Side chain choices in a nanobody against an Actinomycetota ATP-binding protein

A leucine near the end of a helix marks this site on an ATP-binding protein from Actinomycetota, shown here as what may be a single domain. Nothing below is measured: structures and outcomes are all predicted.

Target: MEVKIGVTDSPRELVFASAQTPAEVEKLVADALSGEPAVLSLTDEKGRRYLVQSARIAYVEIGAADSRRVGFGVVGSEATR

Starting nanobody: QVQLVESGGGLVQAGGSLRLSCTASGYDFRRLRMAWYRQAPGKERELVAAITGGGGTNYADSVKGRFTISRDNTKNTVSLQMDSLKPEDTAVYYCNALLMNSRLGRLEAFWGQGTQVTVSS

Backbone model:
Amino acid sequence: MEVKIGVTDSPRELVFASAQTPAEVEKLVADALSGEPAVLSLTDEKGRRYLVQSARIAYVEIGAADSRRVGFGVVGSEATR
Amino acid sequence: QVQLVESGGGLVQAGGSLRLSCTASGYDFRRLRMAWYRQAPGKERELVAAITGGGGTNYADSVKGRFTISRDNTKNTVSLQMDSLKPEDTAVYYCNALLMNSRLGRLEAFWGQGTQVTVSS
Repeated sequence: MEVKIGVTDSPRELVFASAQTPAEVEKLVADALSGEPAVLSLTDEKGRRYLVQSARIAYVEIGAADSRRVGFGVVGSEATR
Repeated sequence: QVQLVESGGGLVQAGGSLRLSCTASGYDFRRLRMAWYRQAPGKERELVAAITGGGGTNYADSVKGRFTISRDNTKNTVSLQMDSLKPEDTAVYYCNALLMNSRLGRLEAFWGQGTQVTVSS
């Protein structure tokens, strides 16, 4: 799943593929905004780490790619999406 | 809808102090990352200070040691104490809130109307 992170004072958008679920990424982001960690740490599918200070996060977008799995349609495509 | 109302700006001489305040409503304040940004005419808006729901803080290098951000989660307010003010601190200061919107899969940003701070020599 694709994650995009904008950082204040940086023209570069961070874009990477996360192996984590949308809910896991959402929780990490929410924890960074509301909790003790002042740094958001996410890891892509290749093991690369992306560290962003919470104070410098401008936006986060968690992928809108179709998340249906091939073959889940035993019960029908609308069952999960 | 998060609503932010700022107060406390004004005119002050260099070396002086001001305290900005911002009250948030419409969402669980403890889940909001709060921040102050500023924008001088003709310049881009820049981060001044941020504070997480749990009280972790970060400051721009240009204000470290002079400005203090704080929050009161019982009154839903965030404040910026500005000491040792310099003419370079002259700007419109904006209160900012970020929240994680799970339905949209993205952060939402909310902004106050801004409050003018003018520091004269």

Numbering is sequential along each chain, not by an antibody scheme. Substitutions are always in the nanobody, and each mutant is compared with the template, the best design so far.

Does R33Y compromise binding relative to the template? This CDR1 arginine lies against target L33 and A55 and hydrogen bonds to the backbone of S54 and A55.

Result: Yes, predicted binding weakens. The mutant has no dependable placement, perhaps because a rigid ring fits poorly here.

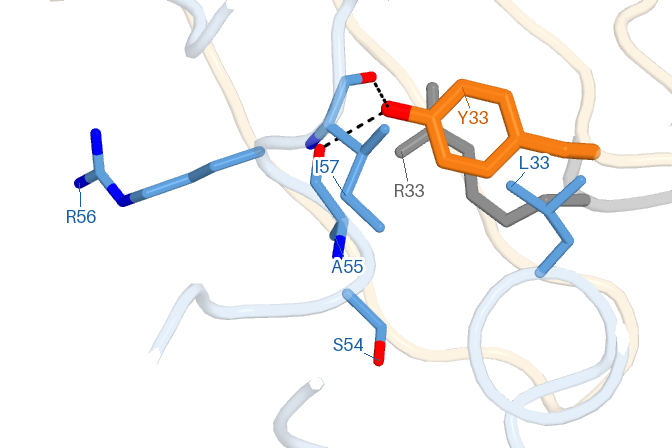
R33Y, with the old side chain gray, the new one orange, and target residues including L33, S54 and A55 blue. The close-ups each come from a single predicted structure, whose polar contacts are dashed; a bond that most other predictions lack is treated as absent in the text.

Is my colleague right that R30H with R106H binds more poorly? R30 in CDR1 grazes target S34, and R106 in CDR3 rests on target E61.

Result: Yes, as modelled, and the pose becomes uncertain. Losing positive charge beside E61 may matter, but neither substitution is isolated.

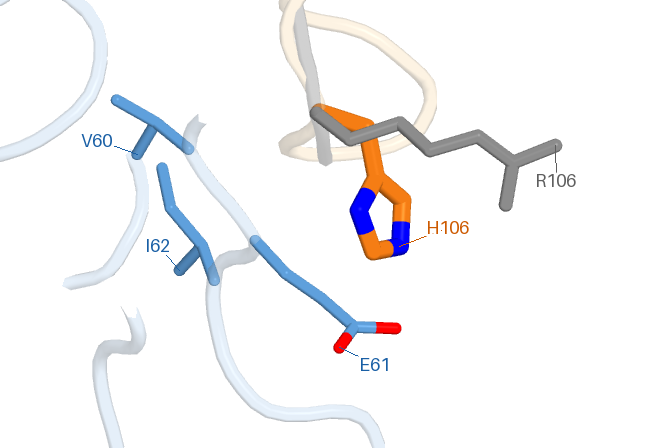
R106H, overlaid on the template's pose, with target V60, E61 and I62.

Before I order T52Q, does it hurt binding? This CDR2 threonine lightly brushes target A32, L33, G35 and S54.

Result: Yes, binding is expected to suffer. No clear pose emerges, and glutamine may be too long for the space.

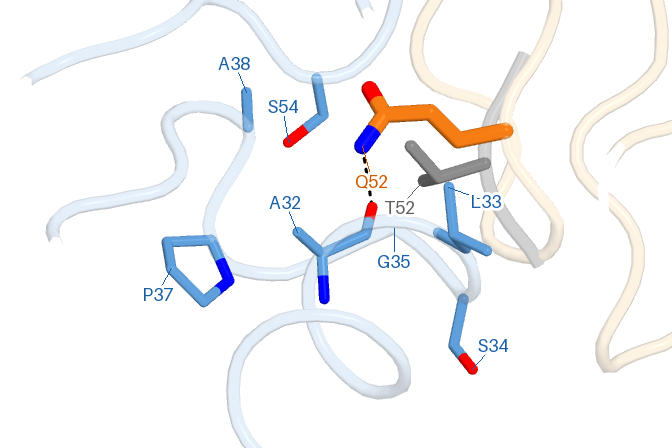
T52Q beside target A32, L33, G35 and S54.

Do M100Y and L107W in CDR3 compromise binding? M100 contacts target E26, V29 and A30, while L107 contacts target V29, Y59 and V60, sharing a backbone hydrogen bond with V60.

Result: Yes, computed binding drops, with no trustworthy pose. Two aromatic rings may crowd the space between the target's helix and strand.

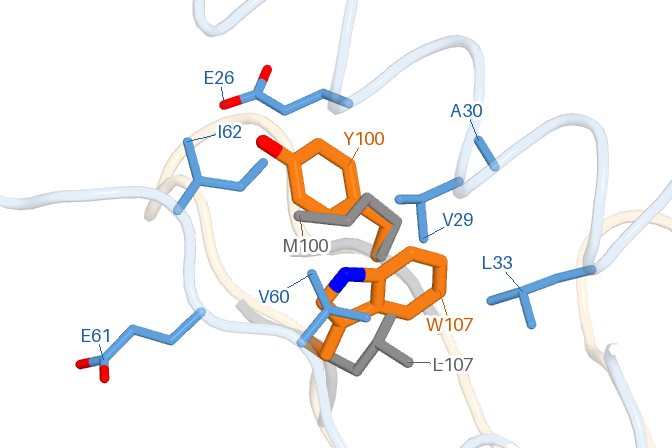
M100Y and L107W, overlaid on the template's pose, with target E26, V29 and V60.

Does G53M bind more poorly, as my colleague thinks? This CDR2 glycine makes a backbone hydrogen bond to target L33.

Result: Yes, the prediction agrees. The arrangement is unresolved, but such closely approaching backbones probably leave little room for a side chain.

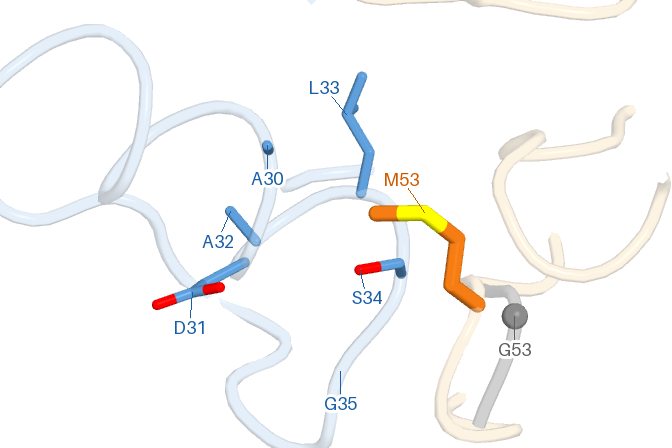
G53M, overlaid on the template's pose, with target L33, S34 and G35.

Before G53S and G105N go on the order sheet, does the pair hurt binding? The glycines make backbone hydrogen bonds to target L33 and I62, respectively.

Result: Yes, modelled binding suffers and the placement is doubtful. Crowding at position 53 is plausible, though either substitution could be responsible.

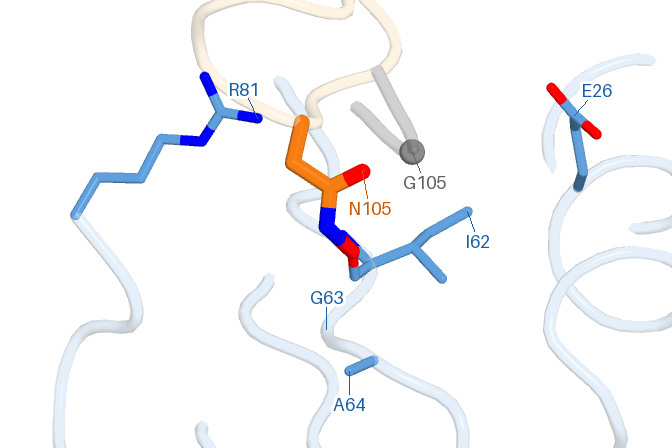
G105N beside target E26, I62 and G63.

Does R106Y, replacing the arginine against target E61, compromise binding?

Result: Yes, it is predicted to. Its contacts are uncertain, but neutral tyrosine presumably forfeits a charge attraction to the glutamate.

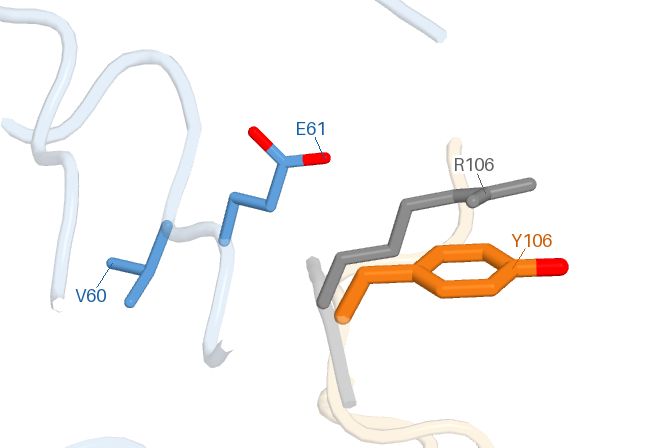
R106Y beside target V60 and E61.

My colleague expects L32I with R33F to bind more poorly; is that true? Nanobody L32 skims target L33, while R33 engages target L33, S54 and A55.

Result: Yes, computed binding is poorer, without a settled pose. The echo of R33Y suggests trouble with rings at position 33, although L32I may contribute.

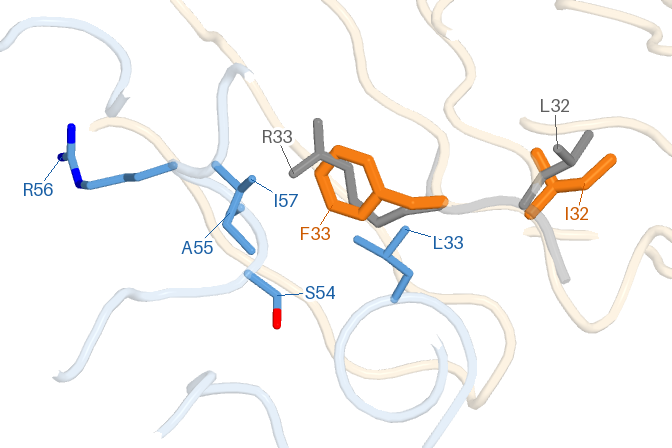
L32I and R33F, overlaid on the template's pose, with target L33, S54 and A55.

Before I order L32V with R106K, does it hurt binding? L32 only just reaches target L33, and R106 leans on target E61.

Result: Yes, predicted binding suffers, and no reliable contacts explain why. Lysine keeps the charge, so arginine's shape, the leucine or both may matter.

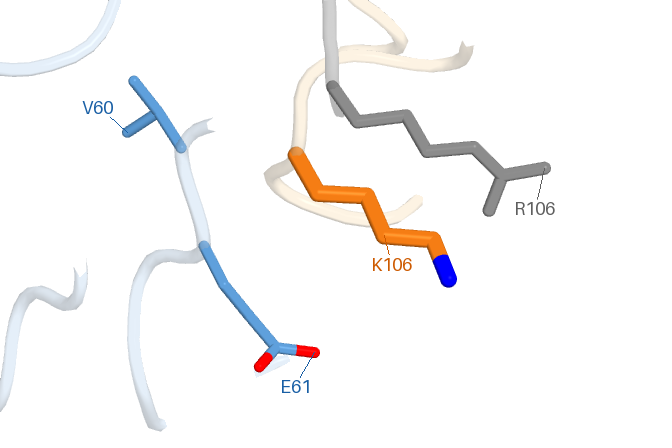
R106K beside target V60 and E61.

Does G105M compromise binding? This CDR3 glycine holds target I62 through a backbone hydrogen bond.

Result: No, it is a predicted improvement and becomes the template. Methionine keeps that bond and nestles against target P22, E26 and I62, while nanobody S102 gains a hydrogen bond to E26. The flexible, nonpolar side chain probably fills vacant space between helix and strand.

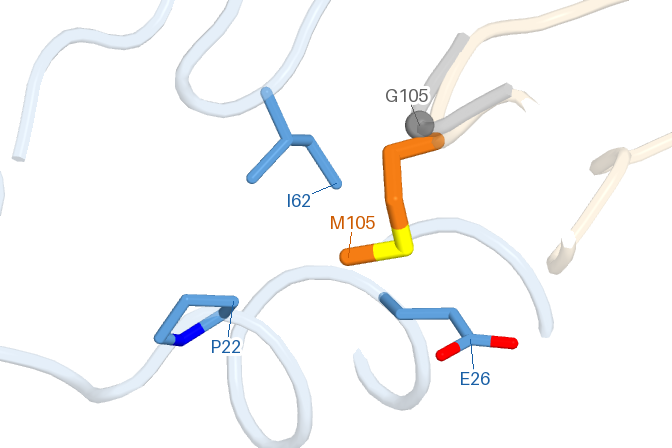
G105M beside target P22, E26 and I62.

Is my colleague right that R31K with M100S binds more poorly? R31 in CDR1 grazes target L33 and S34, and M100 covers target E26, V29 and A30.

Result: Yes, modelled binding is far poorer, with no convincing pose. Small, polar serine probably leaves the helix's nonpolar surface uncovered, though R31K may share the blame.

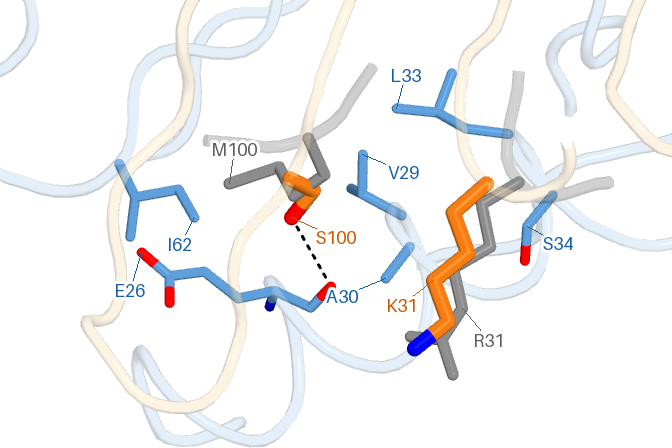
R31K and M100S with target E26, V29, A30, L33 and S34.

Before I order G54L with G56N in CDR2, does the pair hurt binding? G54 makes a backbone hydrogen bond to target S34, and G56 has no lasting contact.

Result: No, it is predicted to help, and both join the template. L54 keeps the bond and lies along target G35 and E36, while N56 reaches target A38. Nanobody G53 gains a backbone bond to S34, and R33 loses its bond to A55. Wider coverage of this target loop may explain the gain, which cannot be assigned to either substitution alone.

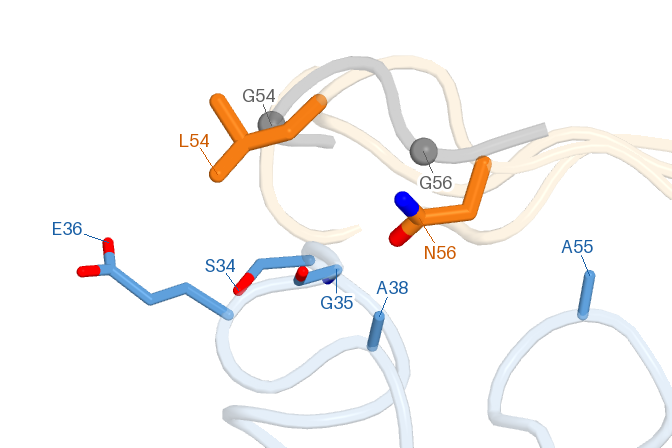
G54L and G56N with target S34, G35, E36 and A38.

Does R33L compromise binding? In this template, the arginine contacts target L33 and hydrogen bonds to the backbone of target I57.

Result: No, computed binding improves, and the template takes R33L. The leucine presses against target L33 and I57, although nanobody L107 loses contact with target V29. This hydrophobic patch seems to suit leucine better than a charged side chain or the rings tried on the original template.

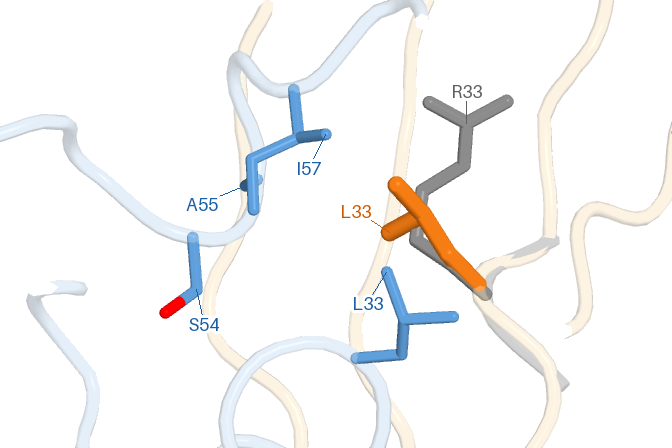
R33L beside target L33, S54, A55 and I57.

Does G53Q with L98Y bind more poorly, as my colleague suspects? G53 bonds to the backbone of target L33 and S34, and L98 in CDR3 sits on target A58.

Result: Yes, predicted binding is much poorer. The pose is undetermined, and added bulk at either position could hold the surfaces apart.

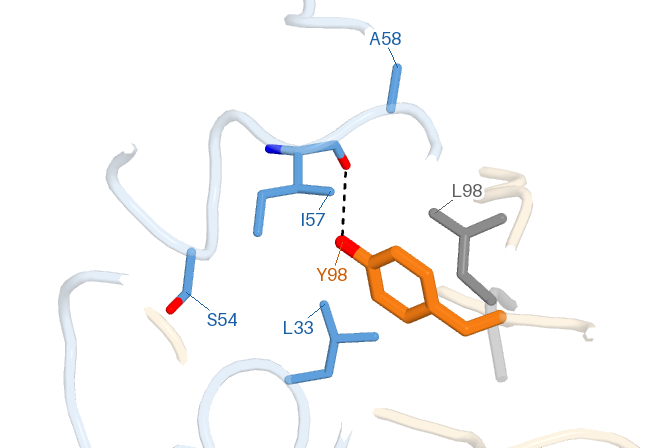
L98Y beside target L33, I57 and A58.

Before I order L33V, does it hurt binding? The nanobody's leucine touches target L33 and I57.

Result: Yes, binding is expected to suffer. Valine retains target L33 but loses I57, probably because it is a carbon shorter.

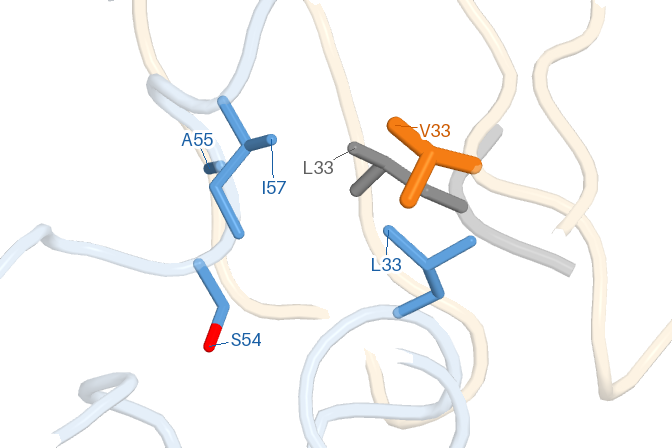
Nanobody L33V beside target L33 and I57.

Does L98F, replacing the leucine against target A58, compromise binding?

Result: Yes, modelled binding falls sharply. Phenylalanine contacts target L33 instead, and nanobody L33 loses target I57. The ring apparently disturbs its neighbor's fit, which could also apply to L98Y.

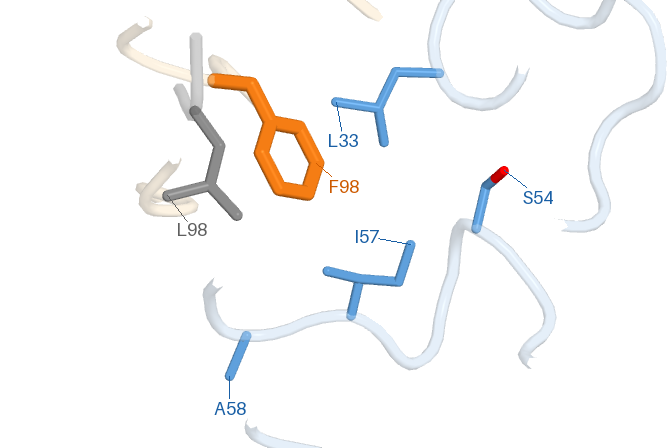
L98F beside target L33, I57 and A58.

The best design carries R33L, G54L, G56N and G105M. It has a confidently modelled interface and is predicted to bind far better than the starting nanobody.

Final nanobody: QVQLVESGGGLVQAGGSLRLSCTASGYDFRRLLMAWYRQAPGKERELVAAITGLGNTNYADSVKGRFTISRDNTKNTVSLQMDSLKPEDTAVYYCNALLMNSRLMRLEAFWGQGTQVTVSS

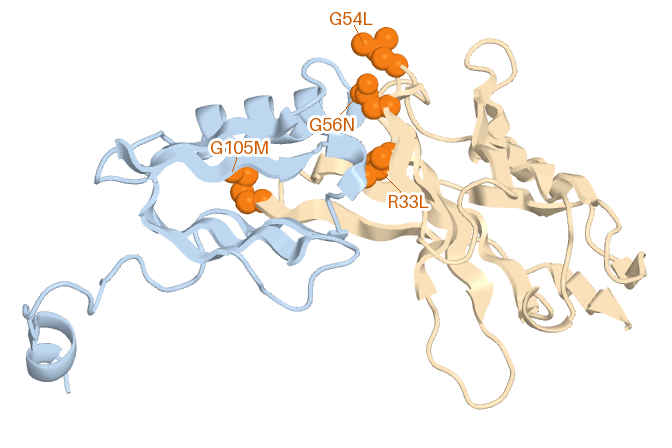
The whole final complex, with the target pale blue, the nanobody pale orange and side chains that differ from the start as orange spheres.

What does this target want from a binder? The predictions favor backbone hydrogen bonds flanked by nonpolar, nonaromatic side chains. In CDR3, M105 and L107 bond to the target strand at I62 and V60, methionines at 100 and 105 cover the adjacent helix, and S102 and R106 meet target E26 and E61. In CDR2, G53 and L54 bond to the helix end, with L54 and N56 favored as a pair along the following loop. Leucine suits nanobody position 33, reaching target L33 and I57, and position 98, against target A58.

The predictions argue against rings at nanobody positions 33, 98 and 106, valine at 33, glutamine at 52 and a bulky side chain at 53. They also favor keeping M100 and L107, though that evidence comes only from paired substitutions.